The starting design is a 124-residue nanobody that sits against a patch of strands and loops on a bacterial dUTP diphosphatase, using all three CDRs. None of these binders has been made or assayed, so structures and binding effects alike are predictions.

Target: MTEDAPVLRVKRLRPGARLPTRATEGAAGLDLYACLDGDLTLGPDPVLVPTGIAIELPPGYEAQVRPRSGLSAQGVAVAFGTIDADYRGEVLVTMYTVGTRPPHTVHHGDRIAQLVVARVESPLVQEADELSSTARGPGGHGSTGR

Starting nanobody: AVQLQASGGGFVQPGGSLRLSCAASGFTSGLTAMGWFRQAPGKEREFVSYILVKVGSTYYEDSVKGRFTISRDNSKNTVYLQMNSLRAEDTATYYCAANSGVYFSFRPGEIDYWGQGTQVTVSS

Backbone model:
Amino acid sequence: MTEDAPVLRVKRLRPGARLPTRATEGAAGLDLYACLDGDLTLGPDPVLVPTGIAIELPPGYEAQVRPRSGLSAQGVAVAFGTIDADYRGEVLVTMYTVGTRPPHTVHHGDRIAQLVVARVESPLVQEADELSSTARGPGGHGSTGR
Amino acid sequence: AVQLQASGGGFVQPGGSLRLSCAASGFTSGLTAMGWFRQAPGKEREFVSYILVKVGSTYYEDSVKGRFTISRDNSKNTVYLQMNSLRAEDTATYYCAANSGVYFSFRPGEIDYWGQGTQVTVSS
Repeated sequence: MTEDAPVLRVKRLRPGARLPTRATEGAAGLDLYACLDGDLTLGPDPVLVPTGIAIELPPGYEAQVRPRSGLSAQGVAVAFGTIDADYRGEVLVTMYTVGTRPPHTVHHGDRIAQLVVARVESPLVQEADELSSTARGPGGHGSTGR
Repeated sequence: AVQLQASGGGFVQPGGSLRLSCAASGFTSGLTAMGWFRQAPGKEREFVSYILVKVGSTYYEDSVKGRFTISRDNSKNTVYLQMNSLRAEDTATYYCAANSGVYFSFRPGEIDYWGQGTQVTVSS
């Protein structure tokens, strides 16, 4: 983007909260950090893990909570989540362990997810009797028909 | 299904205190948050407080912060709302609410389970 980047405003809700950080200059996401009073053991039942921050997005933007590949490889799932532009509550990350994996401990300050800020459109929904033709047609994902 | 049973409402003078309780039963292992809403006659149901299950973090609507305290019994699926310094504007039906899954907000349209209301009346 050659224009001024959108500003993500972040409020620390508690003194121990850590602001989102970009691991590399070209990274798509910002690291999110757990903000806990003590260690948290994850099991297969989902837990809303607090980050200690609230965010403000400019109009026309959303924020997405996405898993980190390192945690996913250890069998720790992060539920993908959309944060709408009007949400001002604490950013929470849903976490759990997958299958028969052993319990996983989250410590205060651990990187638990990533936050991706993206533009989003708000289209008008219009019912149509017909849709335009394309070379792919109704073939969908990887159809061999055309 | 999850069922929520709220109790502890009553009649109290301004400046007084009440303690509400909400017991959850049924398939409660998936619950991620529990809390309270209130509704005065002719008004919309509004958020009061919630607590994250297991983690224990608490959240309050601005007008009740410092006066109300939400807590959870570690040995039971029960949450409490301690209401101190009650005012006439706190008069409402109080509803226990609970969510499962991955919701990022605690708003009426996004609540999975509602309890029966319990009346709180604050009057001279």

Numbering is sequential along each chain, not by an antibody scheme. The binder's Thr32 (CDR1), Leu52 and Val55 (CDR2) cover a hydrophobic surface formed by target Leu40, Pro46, Leu48, Pro50 and Leu92. Also in CDR2, Lys54 hydrogen bonds to the backbone of target Thr41, and Tyr59 to target Glu90. In CDR3, Val102 rests on target Ala79 and Thr94, and Ser105 on target Tyr87. Each round modifies the parent, meaning the best design so far.

## Round 1: S29N+S57N+Y59F

Binder Ser29 and Ser57 only graze target Asp45 and Pro50, respectively, while Tyr59 bonds to target Glu90. The modelled interaction gets much weaker, and no reliable pose emerges. Phenylalanine lacks the hydroxyl needed for that hydrogen bond, a plausible cost, though either asparagine could contribute.

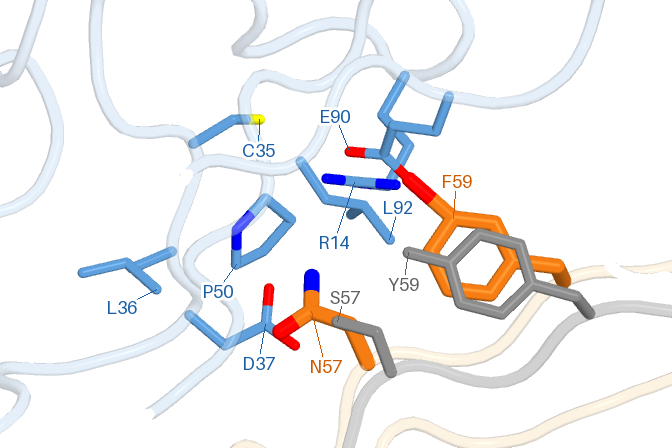
Y59F and S57N near target Arg14, Pro50 and Glu90, with old side chains gray, new ones orange and target residues blue. Here and below, any dashes link polar atoms that lie close in one sampled model; the text follows the consensus of the predictions, so the two can differ.

## Round 2: G30V+L52I+V102L

Binder Gly30 brushes target Pro46, Leu52 spans target Leu48, Pro50 and Leu92, and Val102 meets target Ala79 and Thr94. These swaps are predicted to impair binding. Leu102 adds contact with target Pro46 and a backbone hydrogen bond to Thr94, but Val30 finds no lasting partner and Ile52 loses target Pro50. Isoleucine branches closer to the backbone, which may fit this surface less well.

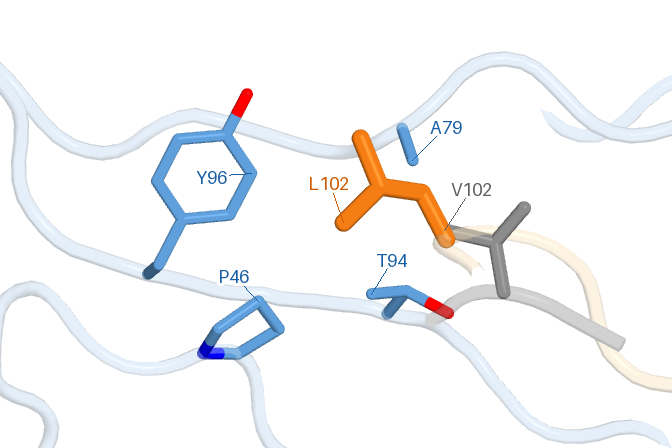
V102L beside target Pro46, Ala79, Thr94 and Tyr96.

## Round 3: A33Y+S57W

Two small binder residues, Ala33 and Ser57, lightly touch target Leu48 and Pro50, respectively. With aromatics in their place, the nanobody is predicted to bind far more weakly. Its placement becomes uncertain, perhaps because the rings need more room than the interface offers.

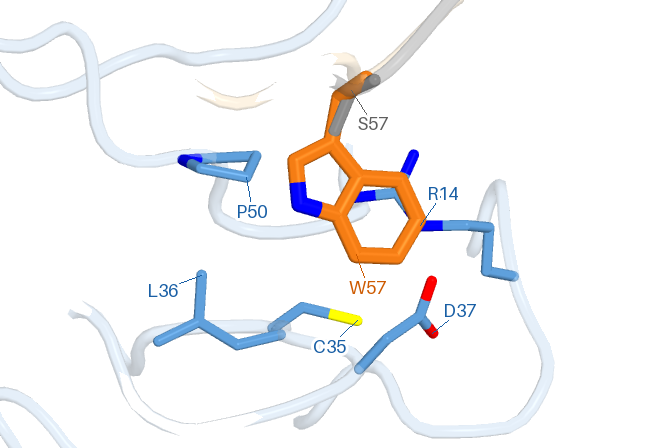
S57W near target Arg14, Leu36 and Pro50.

## Round 4: T32Q+L52D+K54D

Binder Thr32 and Leu52 lie on the hydrophobic patch around target Leu48, while Lys54 contacts target Val47 and the Thr41 backbone. The combination is predicted to impair binding severely. There is no dependable pose to inspect, but burying carboxylates against nonpolar side chains would probably be costly.

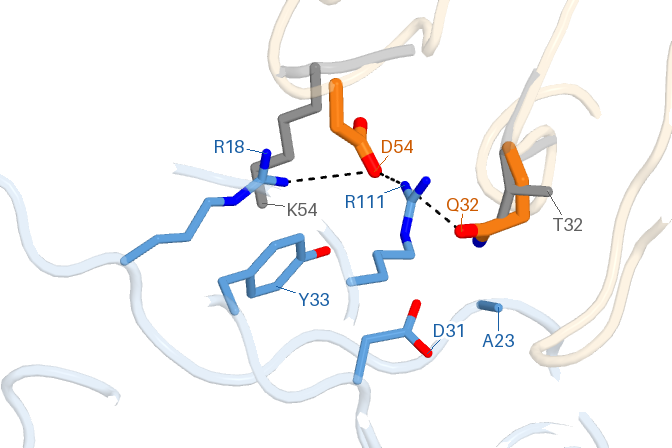
K54D and T32Q, with the parent overlaid on the new pose, near target Arg18, Asp31 and Arg111.

## Round 5: S57T+Y103H

Binder Ser57 skims target Pro50, and Tyr103 has no consistent partner. The modelled interaction gets stronger, and this design becomes the parent. Thr57 now grazes target Arg14, Pro50 and Glu90, while His103 just reaches target Leu48. Such faint contacts do not explain the gain or show which swap supplies it.

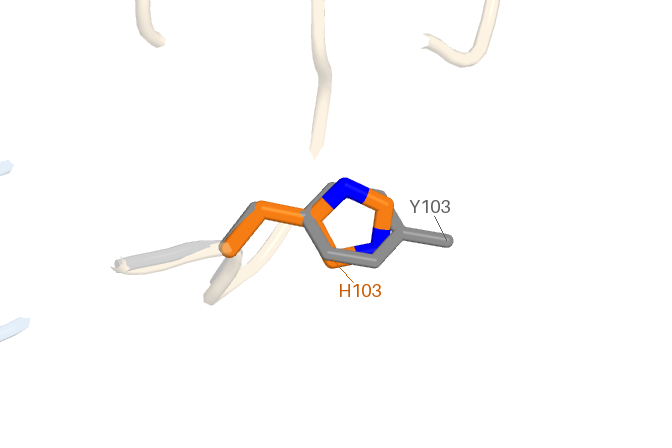
Y103H, with no target residue close enough to draw.

## Round 6: T32L+V102F+G109S

Binder Thr32 lies against target Pro46 and Leu48, Val102 against target Ala79 and Thr94, and Gly109 makes no regular contact. The variant is predicted to bind more weakly. Both enlarged side chains keep their partners, and Phe102 adds target Pro46, so the contacts offer no clear cause.

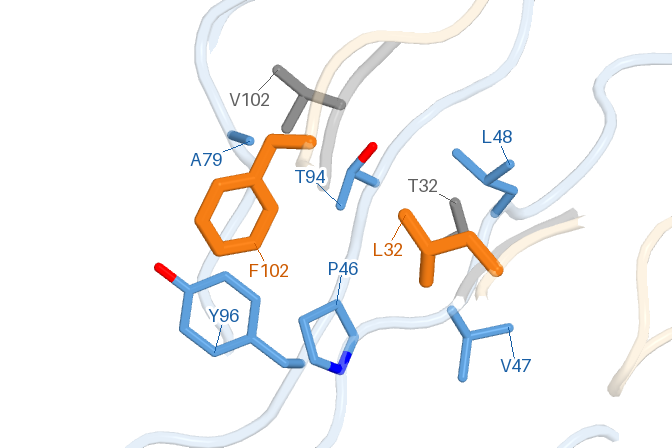
V102F and T32L around target Pro46, Leu48, Ala79 and Thr94.

## Round 7: S29D+T32M+V53L

In the parent, Ser29 brushes target Asp45, Thr32 covers target Pro46 and Leu48, and Val53 has no settled partner. The modelled interaction gets weaker. Met32 keeps the same neighbours and new hydrogen bonds reach target Thr94 and Asp86, but binder Val102 loses target Ala79. Binder Asp29 makes no lasting contact, possibly because target Asp45 repels it.

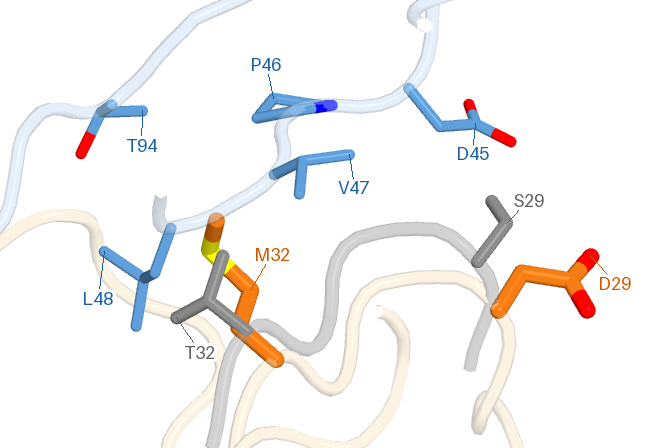
T32M and S29D beside target Asp45, Pro46 and Leu48.

## Round 8: T32L+F106L

Binder Thr32 rests on target Pro46 and Leu48, whereas Phe106 does not consistently reach the target. This pair is predicted to impair binding. Leu32 retains both partners, but binder Leu52 loses target Pro50, and binder Glu110 approaches the like-charged target Asp84. That suggests an unfavourable shift in how the nanobody sits.

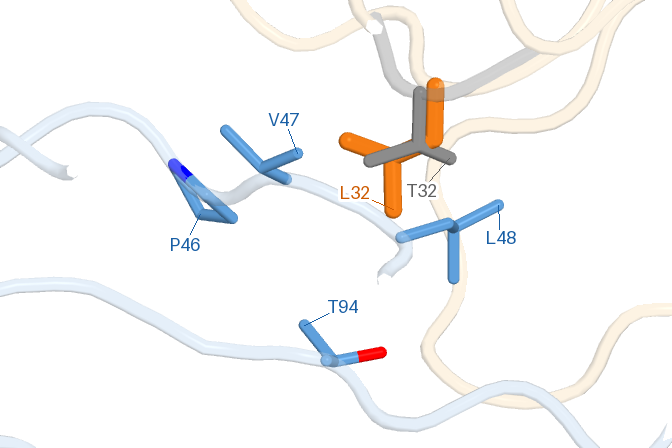
T32L with target Pro46, Val47, Leu48 and Thr94.

## Round 9: G30W+V102N+R107Y

Binder Gly30 only skims target Pro46, Val102 sits on target Ala79 and Thr94, and Arg107 forms a salt bridge with target Asp86. The new design is predicted to bind more tightly, so all three swaps join S57T+Y103H in the parent.

Trp30 now lies against target Pro46, and Tyr107 trades the salt bridge for packing against target Tyr87. Asn102 keeps valine's neighbours while hydrogen bonding to target Thr94 and the Phe80 backbone. Binder Phe104 also gains target Leu48. The rings plausibly add buried surface while the amide satisfies polar groups that valine cannot, but the contributions cannot be separated.

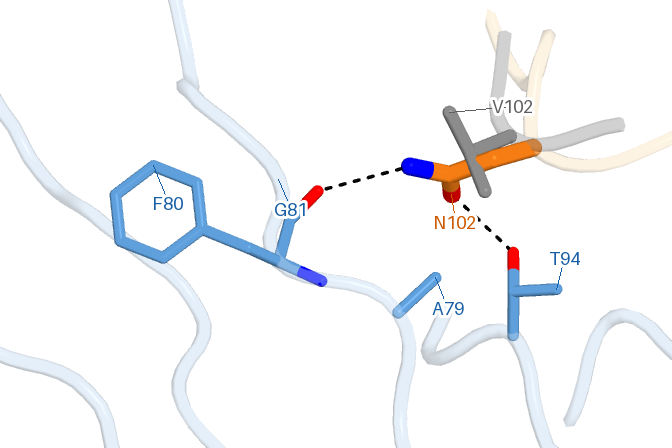
V102N among target Ala79, Phe80, Gly81 and Thr94.

## Round 10: W30S+T32L+K54R

Binder Trp30 and Thr32 share target Pro46. In this parent, Lys54 bonds to that proline's backbone and leans on target Val47. The modelled interaction gets much weaker. Ser30 gains a hydrogen bond to target Asp45, but Arg54 lacks lysine's backbone bond, and binder Asn102 loses target Ala79 and its bonds to Phe80 and Thr94. Changes in CDR1 and CDR2 thus seem to unsettle CDR3.

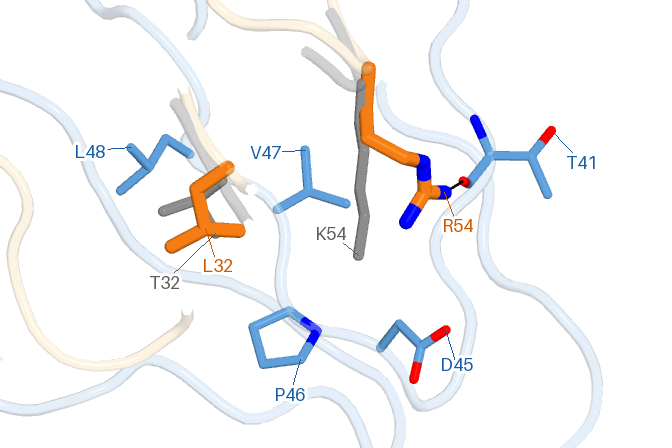
K54R and T32L near target Thr41, Pro46, Val47 and Leu48.

## Round 11: W30S+V55T

Binder Trp30 covers target Pro46, and Val55 nestles against target Leu40 and Pro50. The variant is predicted to bind far more weakly and has no well-defined pose. Threonine is about valine's size, so added polarity may be the problem there, alongside the loss of the tryptophan ring.

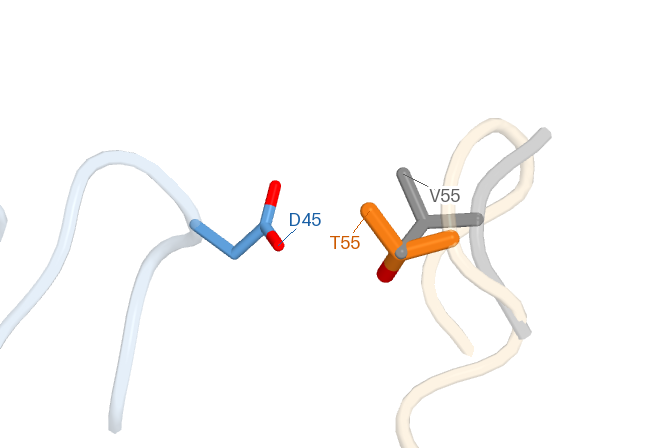
V55T near target Asp45, with the parent overlaid on the new pose.

## Round 12: T32L+K54R

Binder Thr32 and Lys54 together hold the target stretch from Pro46 to Leu48. Swapping both is predicted to impair binding greatly, even with Trp30 retained. Arg54 again lacks the backbone bond, and binder Asn102 loses its packing and its bond to target Phe80. A new backbone bond from binder Phe104 to target Tyr87 apparently cannot compensate.

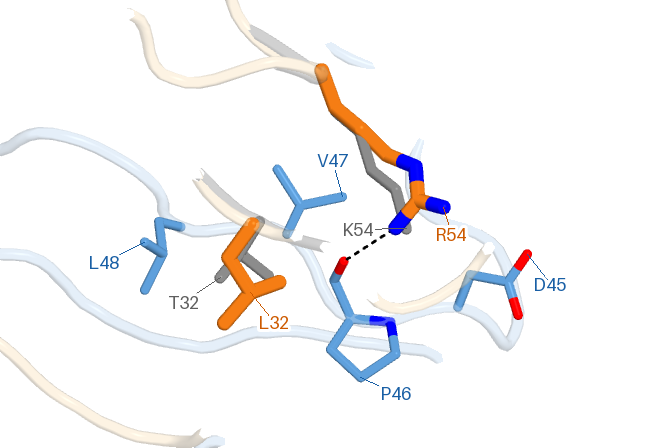
K54R and T32L along target Asp45 to Leu48.

## Round 13: W30S+T32L+F106L

Binder Trp30 and Thr32 meet around target Pro46, while Phe106 lacks a stable contact. Here the modelled interaction gets far weaker. Ser30 has no lasting partner, and binder Phe104 leaves target Tyr87. Binder Asn102 loses target Ala79 and bonds to Thr94 through its backbone instead of its side chain. Poorer packing in both CDR1 and CDR3 is a likely cause.

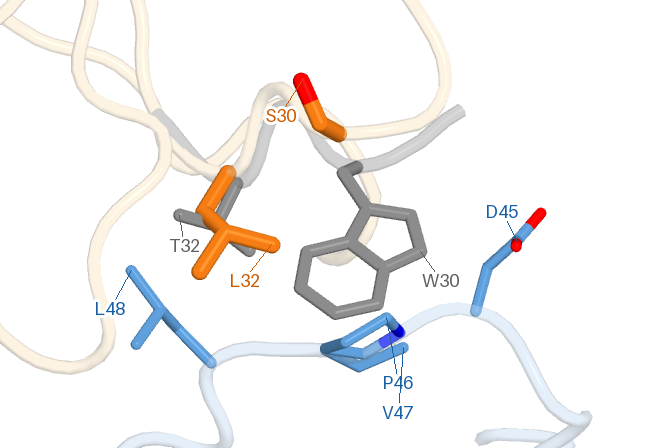
T32L and W30S beside target Asp45, Pro46 and Leu48.

## Round 14: W30S+T32L+S105L

The parent's Trp30 and Thr32 contact target Pro46, and Ser105 now only grazes target Tyr87. This version is predicted to bind much more weakly. Leu105 settles against target Ile83 and Tyr87, and other gains include a salt bridge from binder Asp62 to target Lys11. However, Ser30 loses the proline, and binder Lys54 and Tyr59 lose their hydrogen bonds. The new contacts seem a poor exchange for the old.

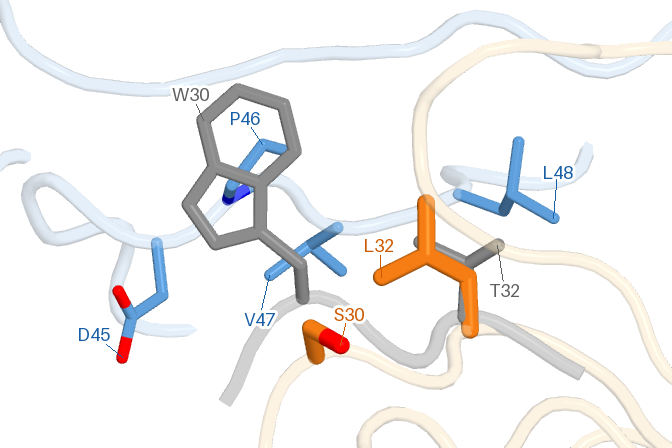
T32L and W30S along target Asp45 to Leu48.

## Round 15: T32L+S105L

Binder Thr32 sits on target Pro46 and Leu48, with Ser105 at the edge of target Tyr87. The swaps are predicted to impair binding sharply. This time Leu105 finds no regular partner, while binder Lys54 loses its backbone bond, Asn102 loses target Ala79 and Phe104 loses target Leu48. The larger Leu32 may be displacing neighbouring loops.

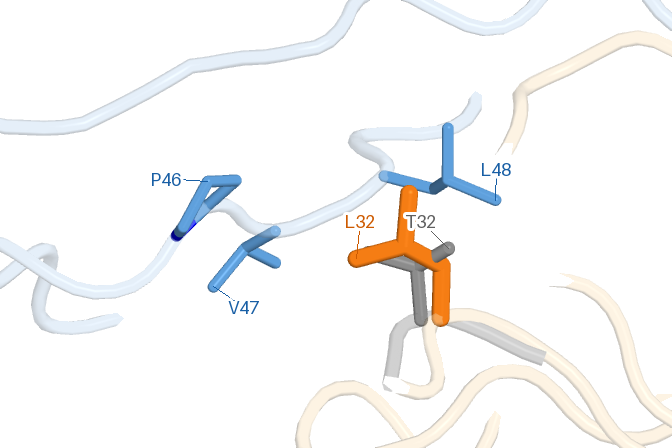
T32L against target Pro46, Val47 and Leu48.

## Round 16: W30G+T57F+Y107K

Binder Trp30 and Tyr107 lie against target Pro46 and Tyr87, respectively, and Thr57 brushes target Arg14, Pro50 and Glu90. The modelled interaction gets much weaker, leaving no trustworthy pose. Removing both rings and crowding position 57 could each contribute.

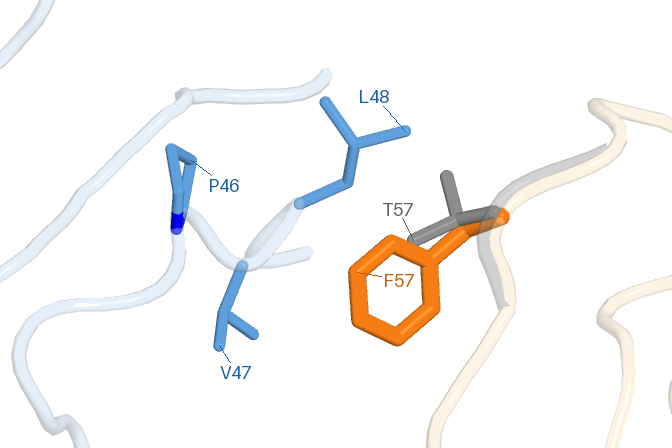
T57F near target Pro46, Val47 and Leu48, with the parent overlaid on the new pose.

## Round 17: T32L+F106L

The round 8 pair returns on the current parent, where Thr32 still touches target Pro46 and Leu48 and Phe106 has no firm partner. The design is predicted to bind far more weakly. Leu32 keeps those contacts, but binder Lys54 loses target Val47, and Asn102 loses target Ala79 and its bond to Thr94. Again, the cost appears to fall away from the swapped positions.

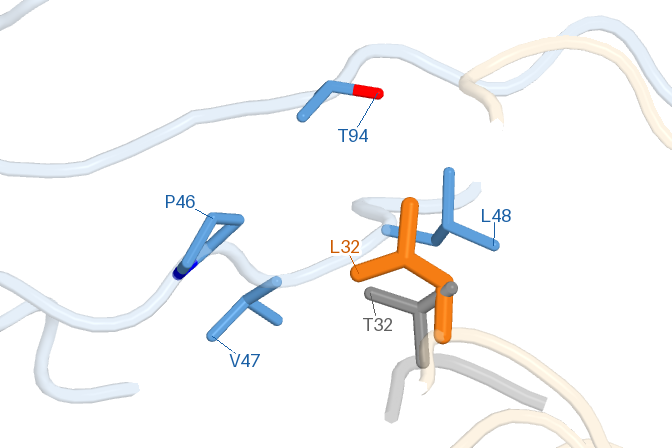
T32L near target Pro46, Val47, Leu48 and Thr94.

## Round 18: W30G+K54Q+Y107D

Binder Trp30 and Lys54 engage target Pro46, and Tyr107 rests on target Tyr87. Replacing all three is predicted to impair binding severely, and the pose is unresolved. Lost aromatic packing is a likely factor, and binder Asp107 might also repel target Asp86.

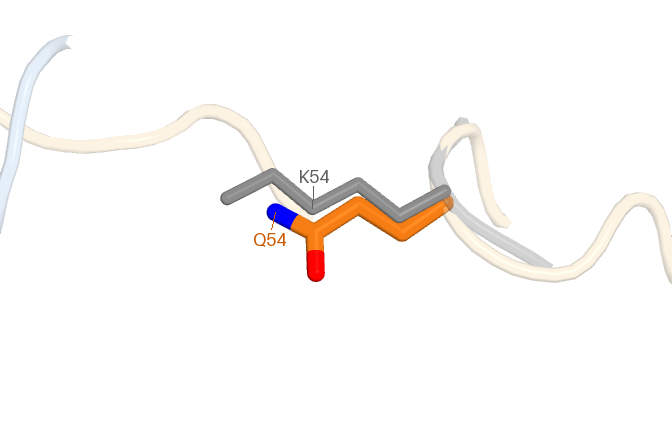
K54Q, with the parent overlaid on the new pose and no target residue close enough to draw.

## What the predictions favor

The best design is the one from round 9, carrying G30W+S57T+V102N+Y103H+R107Y. It is predicted to bind much more tightly than the start, with moderate confidence in the modelled interface.

Final nanobody: AVQLQASGGGFVQPGGSLRLSCAASGFTSWLTAMGWFRQAPGKEREFVSYILVKVGTTYYEDSVKGRFTISRDNSKNTVYLQMNSLRAEDTATYYCAANSGNHFSFYPGEIDYWGQGTQVTVSS

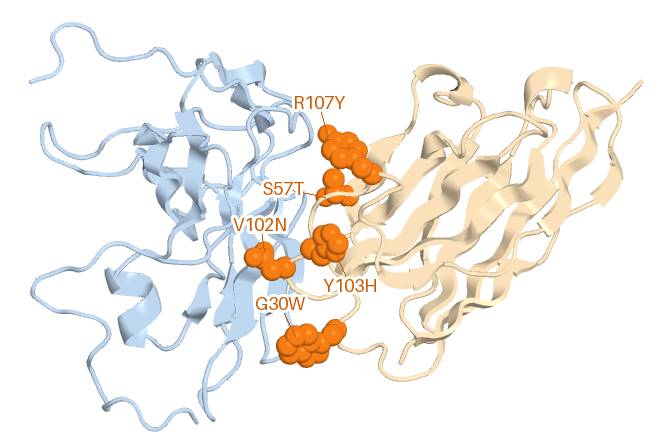
The final complex, with the target pale blue, the binder pale orange and side chains that differ from the start as orange spheres.

The predictions favor hydrophobic binder residues at Leu52, Val55 and Phe104, covering target Leu40, Leu48, Pro50 and Leu92. Around them, they favor aromatics at binder positions 30 and 107, facing target Pro46 and Tyr87. Polar anchors complete the fit: Lys54 to the target's Pro46 backbone, Tyr59 to target Glu90, and the compact amide of Asn102 to target Phe80 and Thr94.

Small side chains look preferable at binder positions 32 and 57. Every design with something larger than threonine at either fares worse, although those swaps always come with others. With the same caveat, the predictions argue against acids at 52 and 54, arginine at 54, and stripping the rings from 30 and 107.